# Case study: a minibinder against the EIIA enzyme of a sugar phosphotransferase system

The target was enzyme EIIA of the trehalose and glucose-specific phosphotransferase system from Lactobacillaceae.

Target sequence: MKKAPAGQLTAPVTGHYLPIEQVTDEVFASKAVGDGFAIVPDEMTNTINAPVDGVVSSIFPTKHAILIKTKQGVEVLIHMGIDTVELQGAPFEMQVEADFKVKAGEPLVTIDWAQLKAADKANTIMVVSSNATFTPAEPLPAAVTTDSVIGQFDLSAE

Starting binder, 85 residues: MAYRRRVDLRRFIRIIWETYLGMLAQRVLKNPSVEVADAERGILTLRYEDEDGEIVRREIDFSEYPRDDYKAKFRELRRELERLR

Modelled complex:
Amino acid sequence: MKKAPAGQLTAPVTGHYLPIEQVTDEVFASKAVGDGFAIVPDEMTNTINAPVDGVVSSIFPTKHAILIKTKQGVEVLIHMGIDTVELQGAPFEMQVEADFKVKAGEPLVTIDWAQLKAADKANTIMVVSSNATFTPAEPLPAAVTTDSVIGQFDLSAE
Amino acid sequence: MAYRRRVDLRRFIRIIWETYLGMLAQRVLKNPSVEVADAERGILTLRYEDEDGEIVRREIDFSEYPRDDYKAKFRELRRELERLR
Repeated sequence: MKKAPAGQLTAPVTGHYLPIEQVTDEVFASKAVGDGFAIVPDEMTNTINAPVDGVVSSIFPTKHAILIKTKQGVEVLIHMGIDTVELQGAPFEMQVEADFKVKAGEPLVTIDWAQLKAADKANTIMVVSSNATFTPAEPLPAAVTTDSVIGQFDLSAE
Repeated sequence: MAYRRRVDLRRFIRIIWETYLGMLAQRVLKNPSVEVADAERGILTLRYEDEDGEIVRREIDFSEYPRDDYKAKFRELRRELERLR
């Protein structure tokens, strides 16, 4: 097995890559909460995996948002869906706890897609960082799996 | 050229509060919440409970920040929360 380069990002879920600028939520799309990318899941599986090695530093109480801190100090936010805070954790089953060490590809949370659909919530998975710049992989296919390399975060000078 | 989206302050505050800064606030404050008191002026109210369970309200004033400098607003709100540790 080849070792992944340090700081490399893999897709957290199988689906279609979406540049962060094309997410339907204007706050995410503007990068106001960080640079990064999104995946529109195909919903054939229900597990969201860590996109990067690090430590789970926080999990929001409604479980829709998980923060991972890498060894390099990059703060990586994984946000499940849009406006899913309103579902009060119901669709989400955590597979990790705060302070867990994770490697890219390890399960973080499962999602009940039917509950998102019933509540008319977009299923988009955003992976963003407030302190890093995202560089997409070249080439980067539109259809991705959890083995796909999406790109890299590098700490911002600012 | 991509069309530049206008970011709504209320939406921005909601998103950072349900992610980065809400996570931080919950670690350092009891029952914290934030409200946009005046979106045009950029005035927020941070609300939490003190040691006696009494409600504390603090004003956070972004009126001197450029309207579209959300990274600066994010950093300032983070700094305000860190001060309350």

Nothing here was measured in a laboratory; every structure and every effect on binding is a computed prediction.

## R to G at position 5, with E to T at position 18

The starting design served as the first reference. R5, in the binder's N-terminal loop, only grazed the target's E21 and A29. E18, on the first helix, packed against the target's V85, while its backbone hydrogen-bonded to the target's H64. Relative to the reference, binding was predicted to improve, and this variant became the new reference. G5 had no steady contact. T18 packed on the target's F60 and V85, and its side chain now hydrogen-bonded to H64. A small, uncharged residue probably suits this partly nonpolar spot better than glutamate, though the two mutations were not separated.

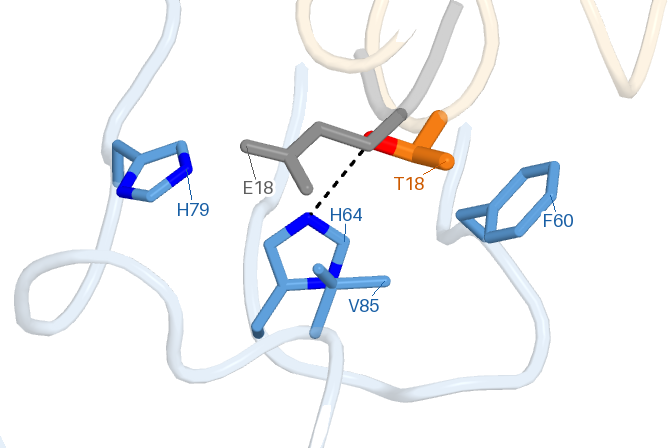
The E to T mutation at position 18, with the old side chain in gray, the new one in orange and the target's F60, H64, H79 and V85 in blue. Dashes in these pictures mark polar contacts in a single prediction; the text follows the consensus of the predictions, so the two can differ.

## M to E at position 23

M23, further along the first helix, packed on the target's F60 and P61. Scored against the target, the variant showed a predicted loss in affinity, and the reference stood. E23 touched the target's S58 instead of F60 and P61. A charged side chain was probably a poor replacement for a flexible, nonpolar one beside these residues.

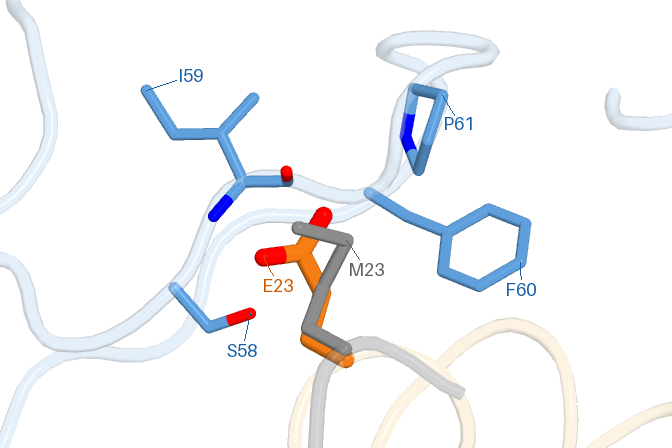
The M to E mutation at position 23, near the target's S58, I59, F60 and P61.

## T to Q at position 19

T19, on the first helix, packed on the target's L77. The target was predicted to be bound far less readily by this variant than by the reference, which was kept. The model gave no reliable placement of the mutated binder, so no new contacts can be described. Glutamine is longer and more polar than threonine, and was probably hard to accommodate against a leucine.

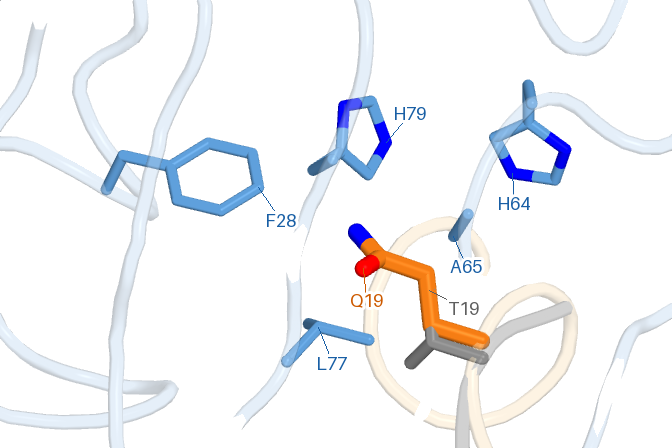
The T to Q mutation at position 19, with the variant laid onto the earlier design's pose, near the target's F28, H64, A65, L77 and H79.

## R to K at position 11, with I to E at position 15

Both residues sit on the first helix. R11 formed salt bridges with the target's D25 and D83; I15 packed on the target's V27 and F28. The reading of this variant was probably a large loss in affinity, and the reference did not change. No trustworthy pose emerged. Lysine keeps the positive charge, whereas glutamate puts a negative one against two nonpolar residues, so I to E is the likelier culprit; the pair was not tested apart.

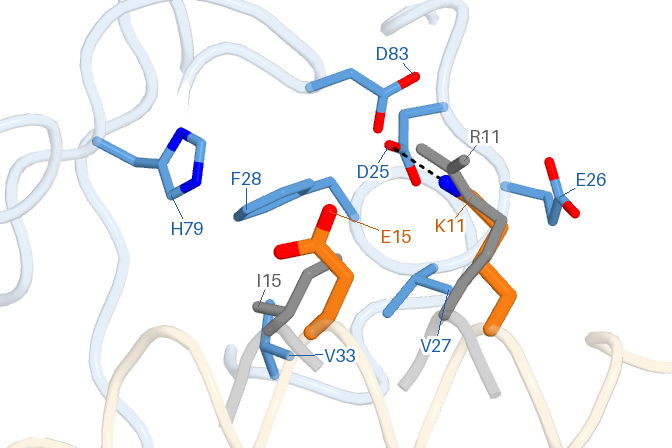
The R to K mutation at position 11 and the I to E mutation at position 15, near the target's D25, E26, V27, F28, V33, H79 and D83.

## Y to R at position 20

Y20, on the first helix, packed on the target's L67, L77 and S130, and its side chain hydrogen-bonded to the backbone of the target's V33. According to the prediction, the variant bound the target much worse than the reference, which remained in place. Again the binder could not be placed with confidence. Arginine's charge was probably costly beside the two leucines.

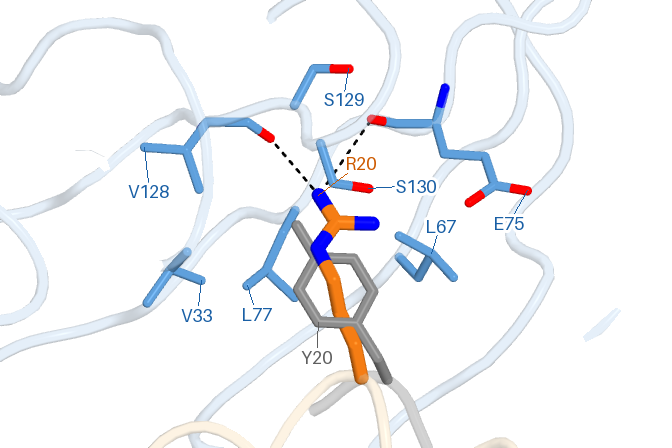
The Y to R mutation at position 20, near the target's V33, L67, E75, L77, V128, S129 and S130.

## T to S at position 18, with K to L at position 71

T18 packed on the target's F60 and V85 and hydrogen-bonded to H64 through its side chain. K71, on the second helix, just brushed the target's S130. Carrying both mutations, the binder was probably weaker than the reference, which was retained. S18 still packed on F60 and V85, with its backbone now bonded to H64, and L71 made only slight contact with the target's K31 and A32. Serine lacks threonine's methyl group, which may have mattered, but the two changes cannot be told apart.

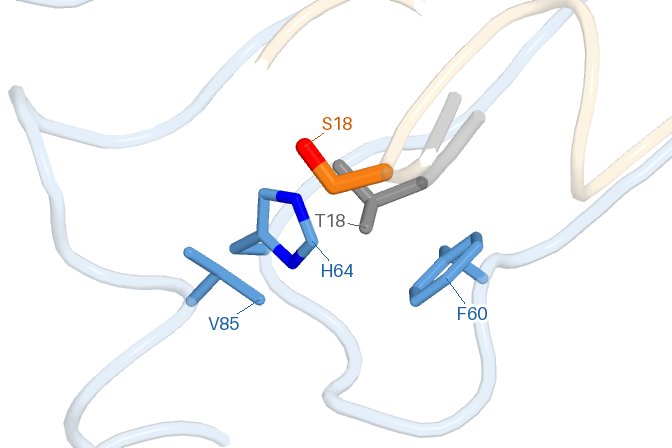
The T to S mutation at position 18, near the target's F60, H64 and V85.

## I to V at position 15, with Y to L at position 20

I15 packed on the target's V27 and F28. Y20 lay against the target's L67, L77 and S130 and hydrogen-bonded to the backbone of V33. Relative to the reference, binding was predicted to deteriorate, and the mutations were not carried forward. V15 kept both its contacts; L20 kept L67 and L77 but lost S130 and the hydrogen bond. Both new side chains are smaller and may have filled the surface less well, with the blame left unassigned between them.

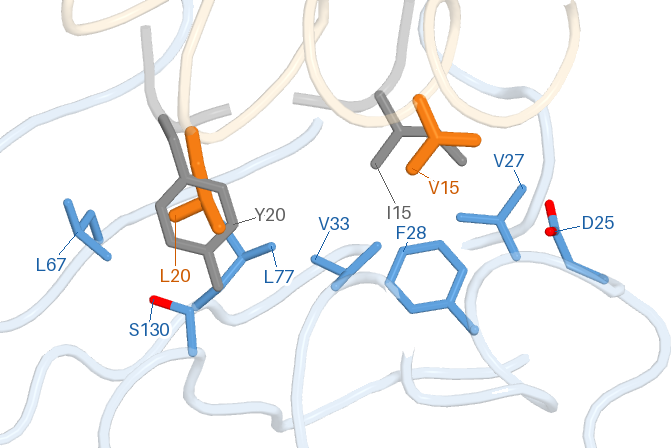
The I to V mutation at position 15 and the Y to L mutation at position 20, near the target's D25, V27, F28, V33, L67, L77 and S130.

## T to F at position 18

T18 still held its place in the reference, against the target's F60 and V85 and bonded to H64. Scored against the target, the variant showed a large predicted loss in affinity, so T18 stayed. F18 touched F60 and V85 too, and its backbone bonded to H64. Elsewhere, the binder's F12 lost the target's V33 and its Y70 lost the target's A32. Phenylalanine was probably too bulky here.

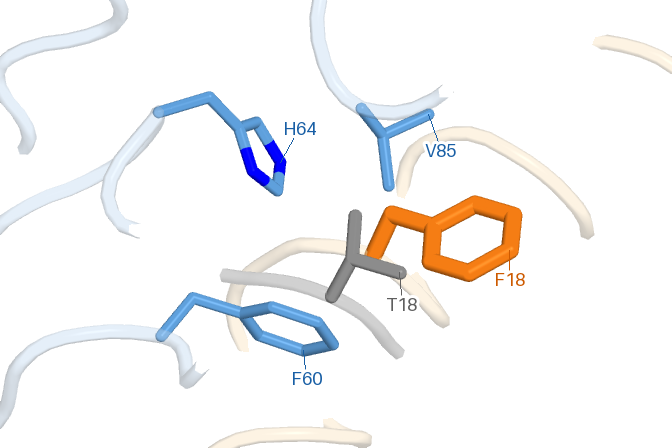
The T to F mutation at position 18, near the target's F60, H64 and V85.

## D to H at position 8, with F to Y at position 12

D8, in the loop before the first helix, hydrogen-bonded through its backbone to the target's E26. F12, on the helix, packed on the target's V27, A32 and V33. The target was predicted to be bound less readily by this variant than by the reference, which was kept. H8 packed on E26 without that hydrogen bond, and Y12 kept V27 and A32 but not V33. Tyrosine's added hydroxyl may be unwelcome in a nonpolar patch, but either mutation could be responsible.

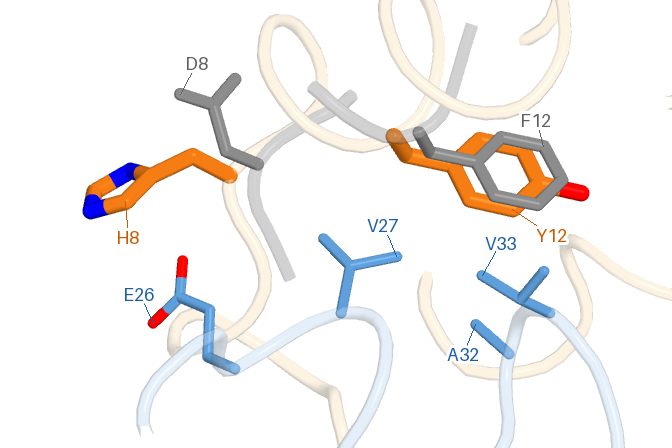
The D to H mutation at position 8 and the F to Y mutation at position 12, near the target's E26, V27, A32 and V33.

## R to N at position 6, with M to W at position 23

R6, in the N-terminal loop, made marginal contact with the target's E26, and M23 packed on the target's F60 and P61. The reading here was probably a loss in affinity, and the reference was unchanged. N6 remained marginal to E26. W23 packed on the target's S58 and gave up F60 and P61, perhaps because its large, rigid ring fitted less easily than methionine.

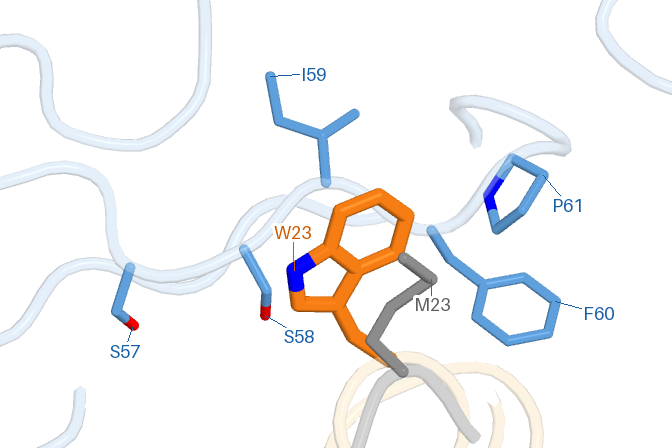
The M to W mutation at position 23, near the target's S57, S58, I59, F60 and P61.

## I to Y at position 15

I15 packed on the target's V27 and F28. According to the prediction, the variant bound the target much worse than the reference, so isoleucine was kept. Y15 actually touched more of the target: it packed on D25, V27, F28 and H79 and hydrogen-bonded to D25. The contacts therefore don't explain the loss; tyrosine's extra bulk is one possible cause.

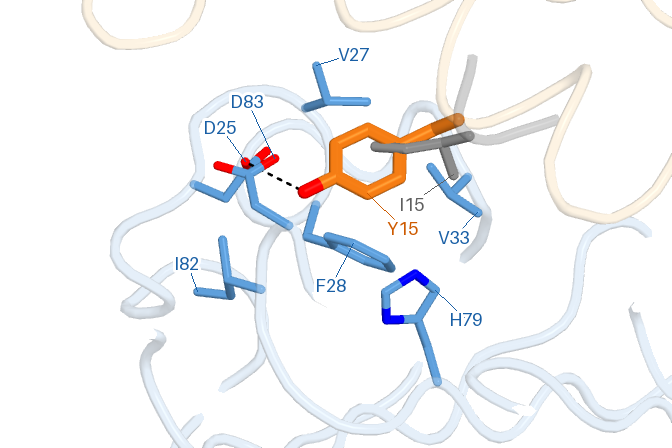
The I to Y mutation at position 15, near the target's D25, V27, F28, V33, H79, I82 and D83.

## R to N at position 6

This variant tested the loop mutation alone; R6 had only a marginal contact with the target's E26. Carrying it, the binder was probably no different from the reference, which was left as it was. N6 sat just as loosely near E26. A side chain with so little contact probably had little to lose. The result also makes M to W the likelier source of the earlier loss at positions 6 and 23.

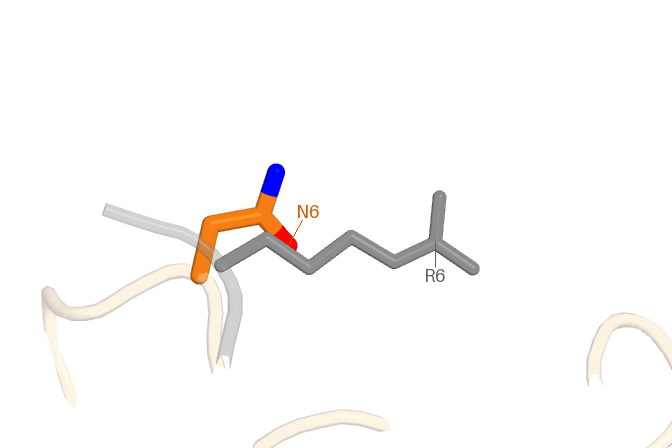
The R to N mutation at position 6, where no target residue lies close enough to be drawn.

## R to K at position 6, with T to S at position 19

R6 lay at the margin near the target's E26, and T19 packed on the target's L77. Relative to the reference, binding was predicted to deteriorate, and neither mutation was adopted. K6 stayed marginal and S19 still packed on L77, so the direct contacts say little. The loss of threonine's methyl group beside a leucine may have contributed, though the pair was not separated.

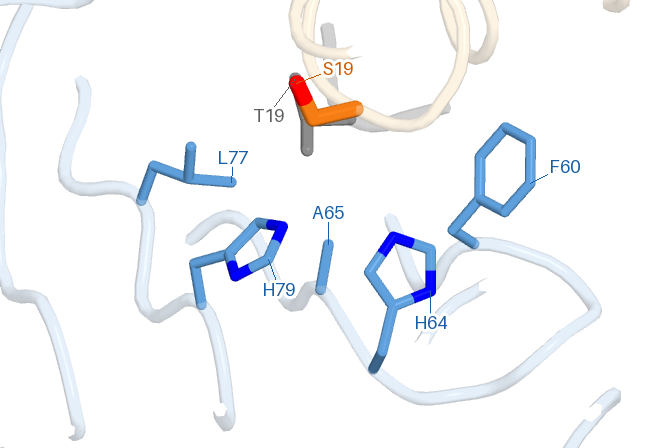
The T to S mutation at position 19, near the target's F60, H64, A65, L77 and H79.

## Y to F at position 20

Y20 packed on the target's L67, L77 and S130, with its side chain hydrogen-bonded to the backbone of V33. Scored against the target, the variant showed a predicted gain in affinity and became the new reference. F20 gave up the hydrogen bond but packed on L67, L77, V128, S129 and S130. Losing the polar hydroxyl while keeping the aromatic ring probably suited this largely nonpolar site.

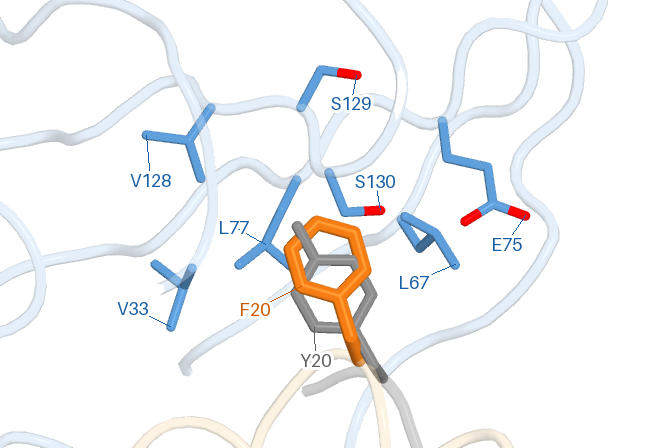
The Y to F mutation at position 20, near the target's V33, L67, E75, L77, V128, S129 and S130.

## I to D at position 16

I16, on the first helix, packed on the target's V33. The target was predicted to be bound far less readily by this variant than by the reference, which was retained. No dependable pose was found. Aspartate probably failed because it set a charge where a nonpolar side chain had met a valine.

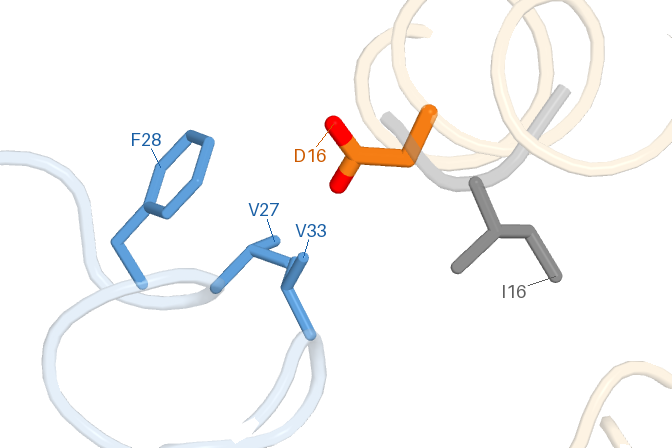
The I to D mutation at position 16, near the target's V27, F28 and V33.

## K to Q at position 71

K71, on the second helix, came only just within reach of the target's K31. The reading was probably no real difference in affinity, and the reference was not replaced. Q71 packed on the target's A32, and its side chain hydrogen-bonded to the backbone of K31. Why these added contacts brought no predicted benefit is not clear from the structure.

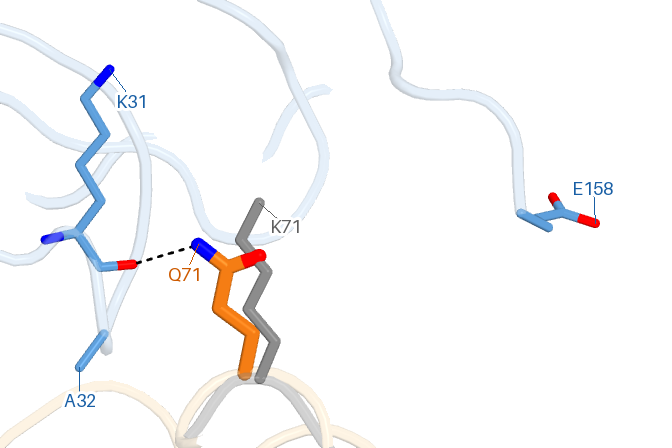
The K to Q mutation at position 71, near the target's K31, A32 and E158.

## F to E at position 20, with M to I at position 23

F20 packed on the target's L67, L77, V128, S129 and S130. M23 now reached the target's S58, I59, F60, A65, I66 and L67. According to the prediction, the variant bound the target much worse than the reference, which was kept. No credible pose was obtained. A charge in place of the phenylalanine ring is the likelier cause, but the share due to M to I is unknown.

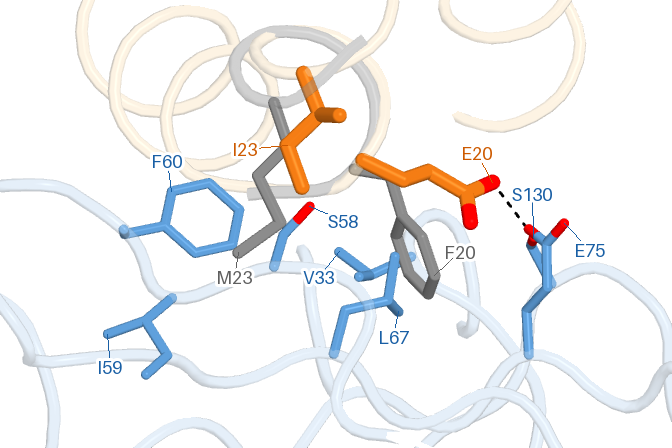
The F to E mutation at position 20 and the M to I mutation at position 23, near the target's V33, S58, I59, F60, L67, E75 and S130.

## R to W at position 6

R6 still had only its faint contact with the target's E26. Carrying the mutation, the binder was probably much weaker than the reference, which stood. W6 packed on E26, a closer contact than arginine had made, so the contacts don't account for the loss. A large aromatic side chain may simply be a poor choice in this loop.

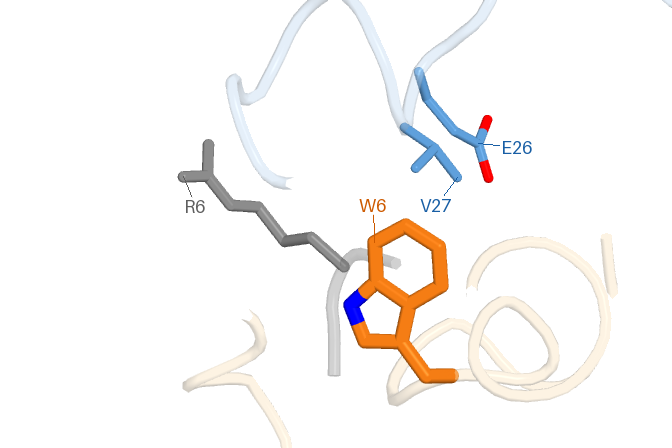
The R to W mutation at position 6, with the old binder laid onto the new pose, near the target's E26 and V27.

## The best design

The best design was the Y to F variant, which differs from the start by G5, T18 and F20. It was predicted to bind far better than the starting design.

Final binder: MAYRGRVDLRRFIRIIWTTFLGMLAQRVLKNPSVEVADAERGILTLRYEDEDGEIVRREIDFSEYPRDDYKAKFRELRRELERLR

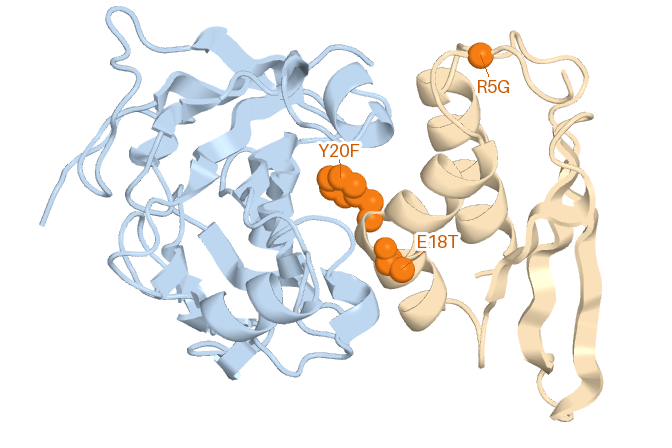
The whole final complex, with the target in pale blue, the binder in pale orange and the side chains that differ from the start as orange spheres.

## What this target wants from a binder

The predictions favor a first helix that presents a mostly nonpolar face. Position 20 carries much of it: an aromatic, uncharged side chain is preferred against the target's L67 and L77, with phenylalanine ahead of tyrosine, and both variants with a charge there did far worse. Position 16 should stay nonpolar against V33. Position 15 favors isoleucine over the bulkier tyrosine; valine and glutamate also fared worse there, but only in company with other mutations.

Position 18 wants something small beside F60, V85 and H64. Threonine did best, phenylalanine was far too much, and the verdict on serine is clouded by its partner mutation. Threonine also suits position 19 against L77, where glutamine failed badly. Methionine is favored at position 23, over glutamate and probably over tryptophan.

Around this core, R11 faces the target's D25 and D83, and R14 and R78 face E86 and E75. These opposite charges are sensible to keep, though the trials hardly tested them. At the margins, positions 6 and 71 tolerated a polar swap, but tryptophan at position 6 did not pay. The main things to avoid are charges against the nonpolar patch, excess bulk at positions 15 and 18, and the assumption that more contacts mean better predicted binding.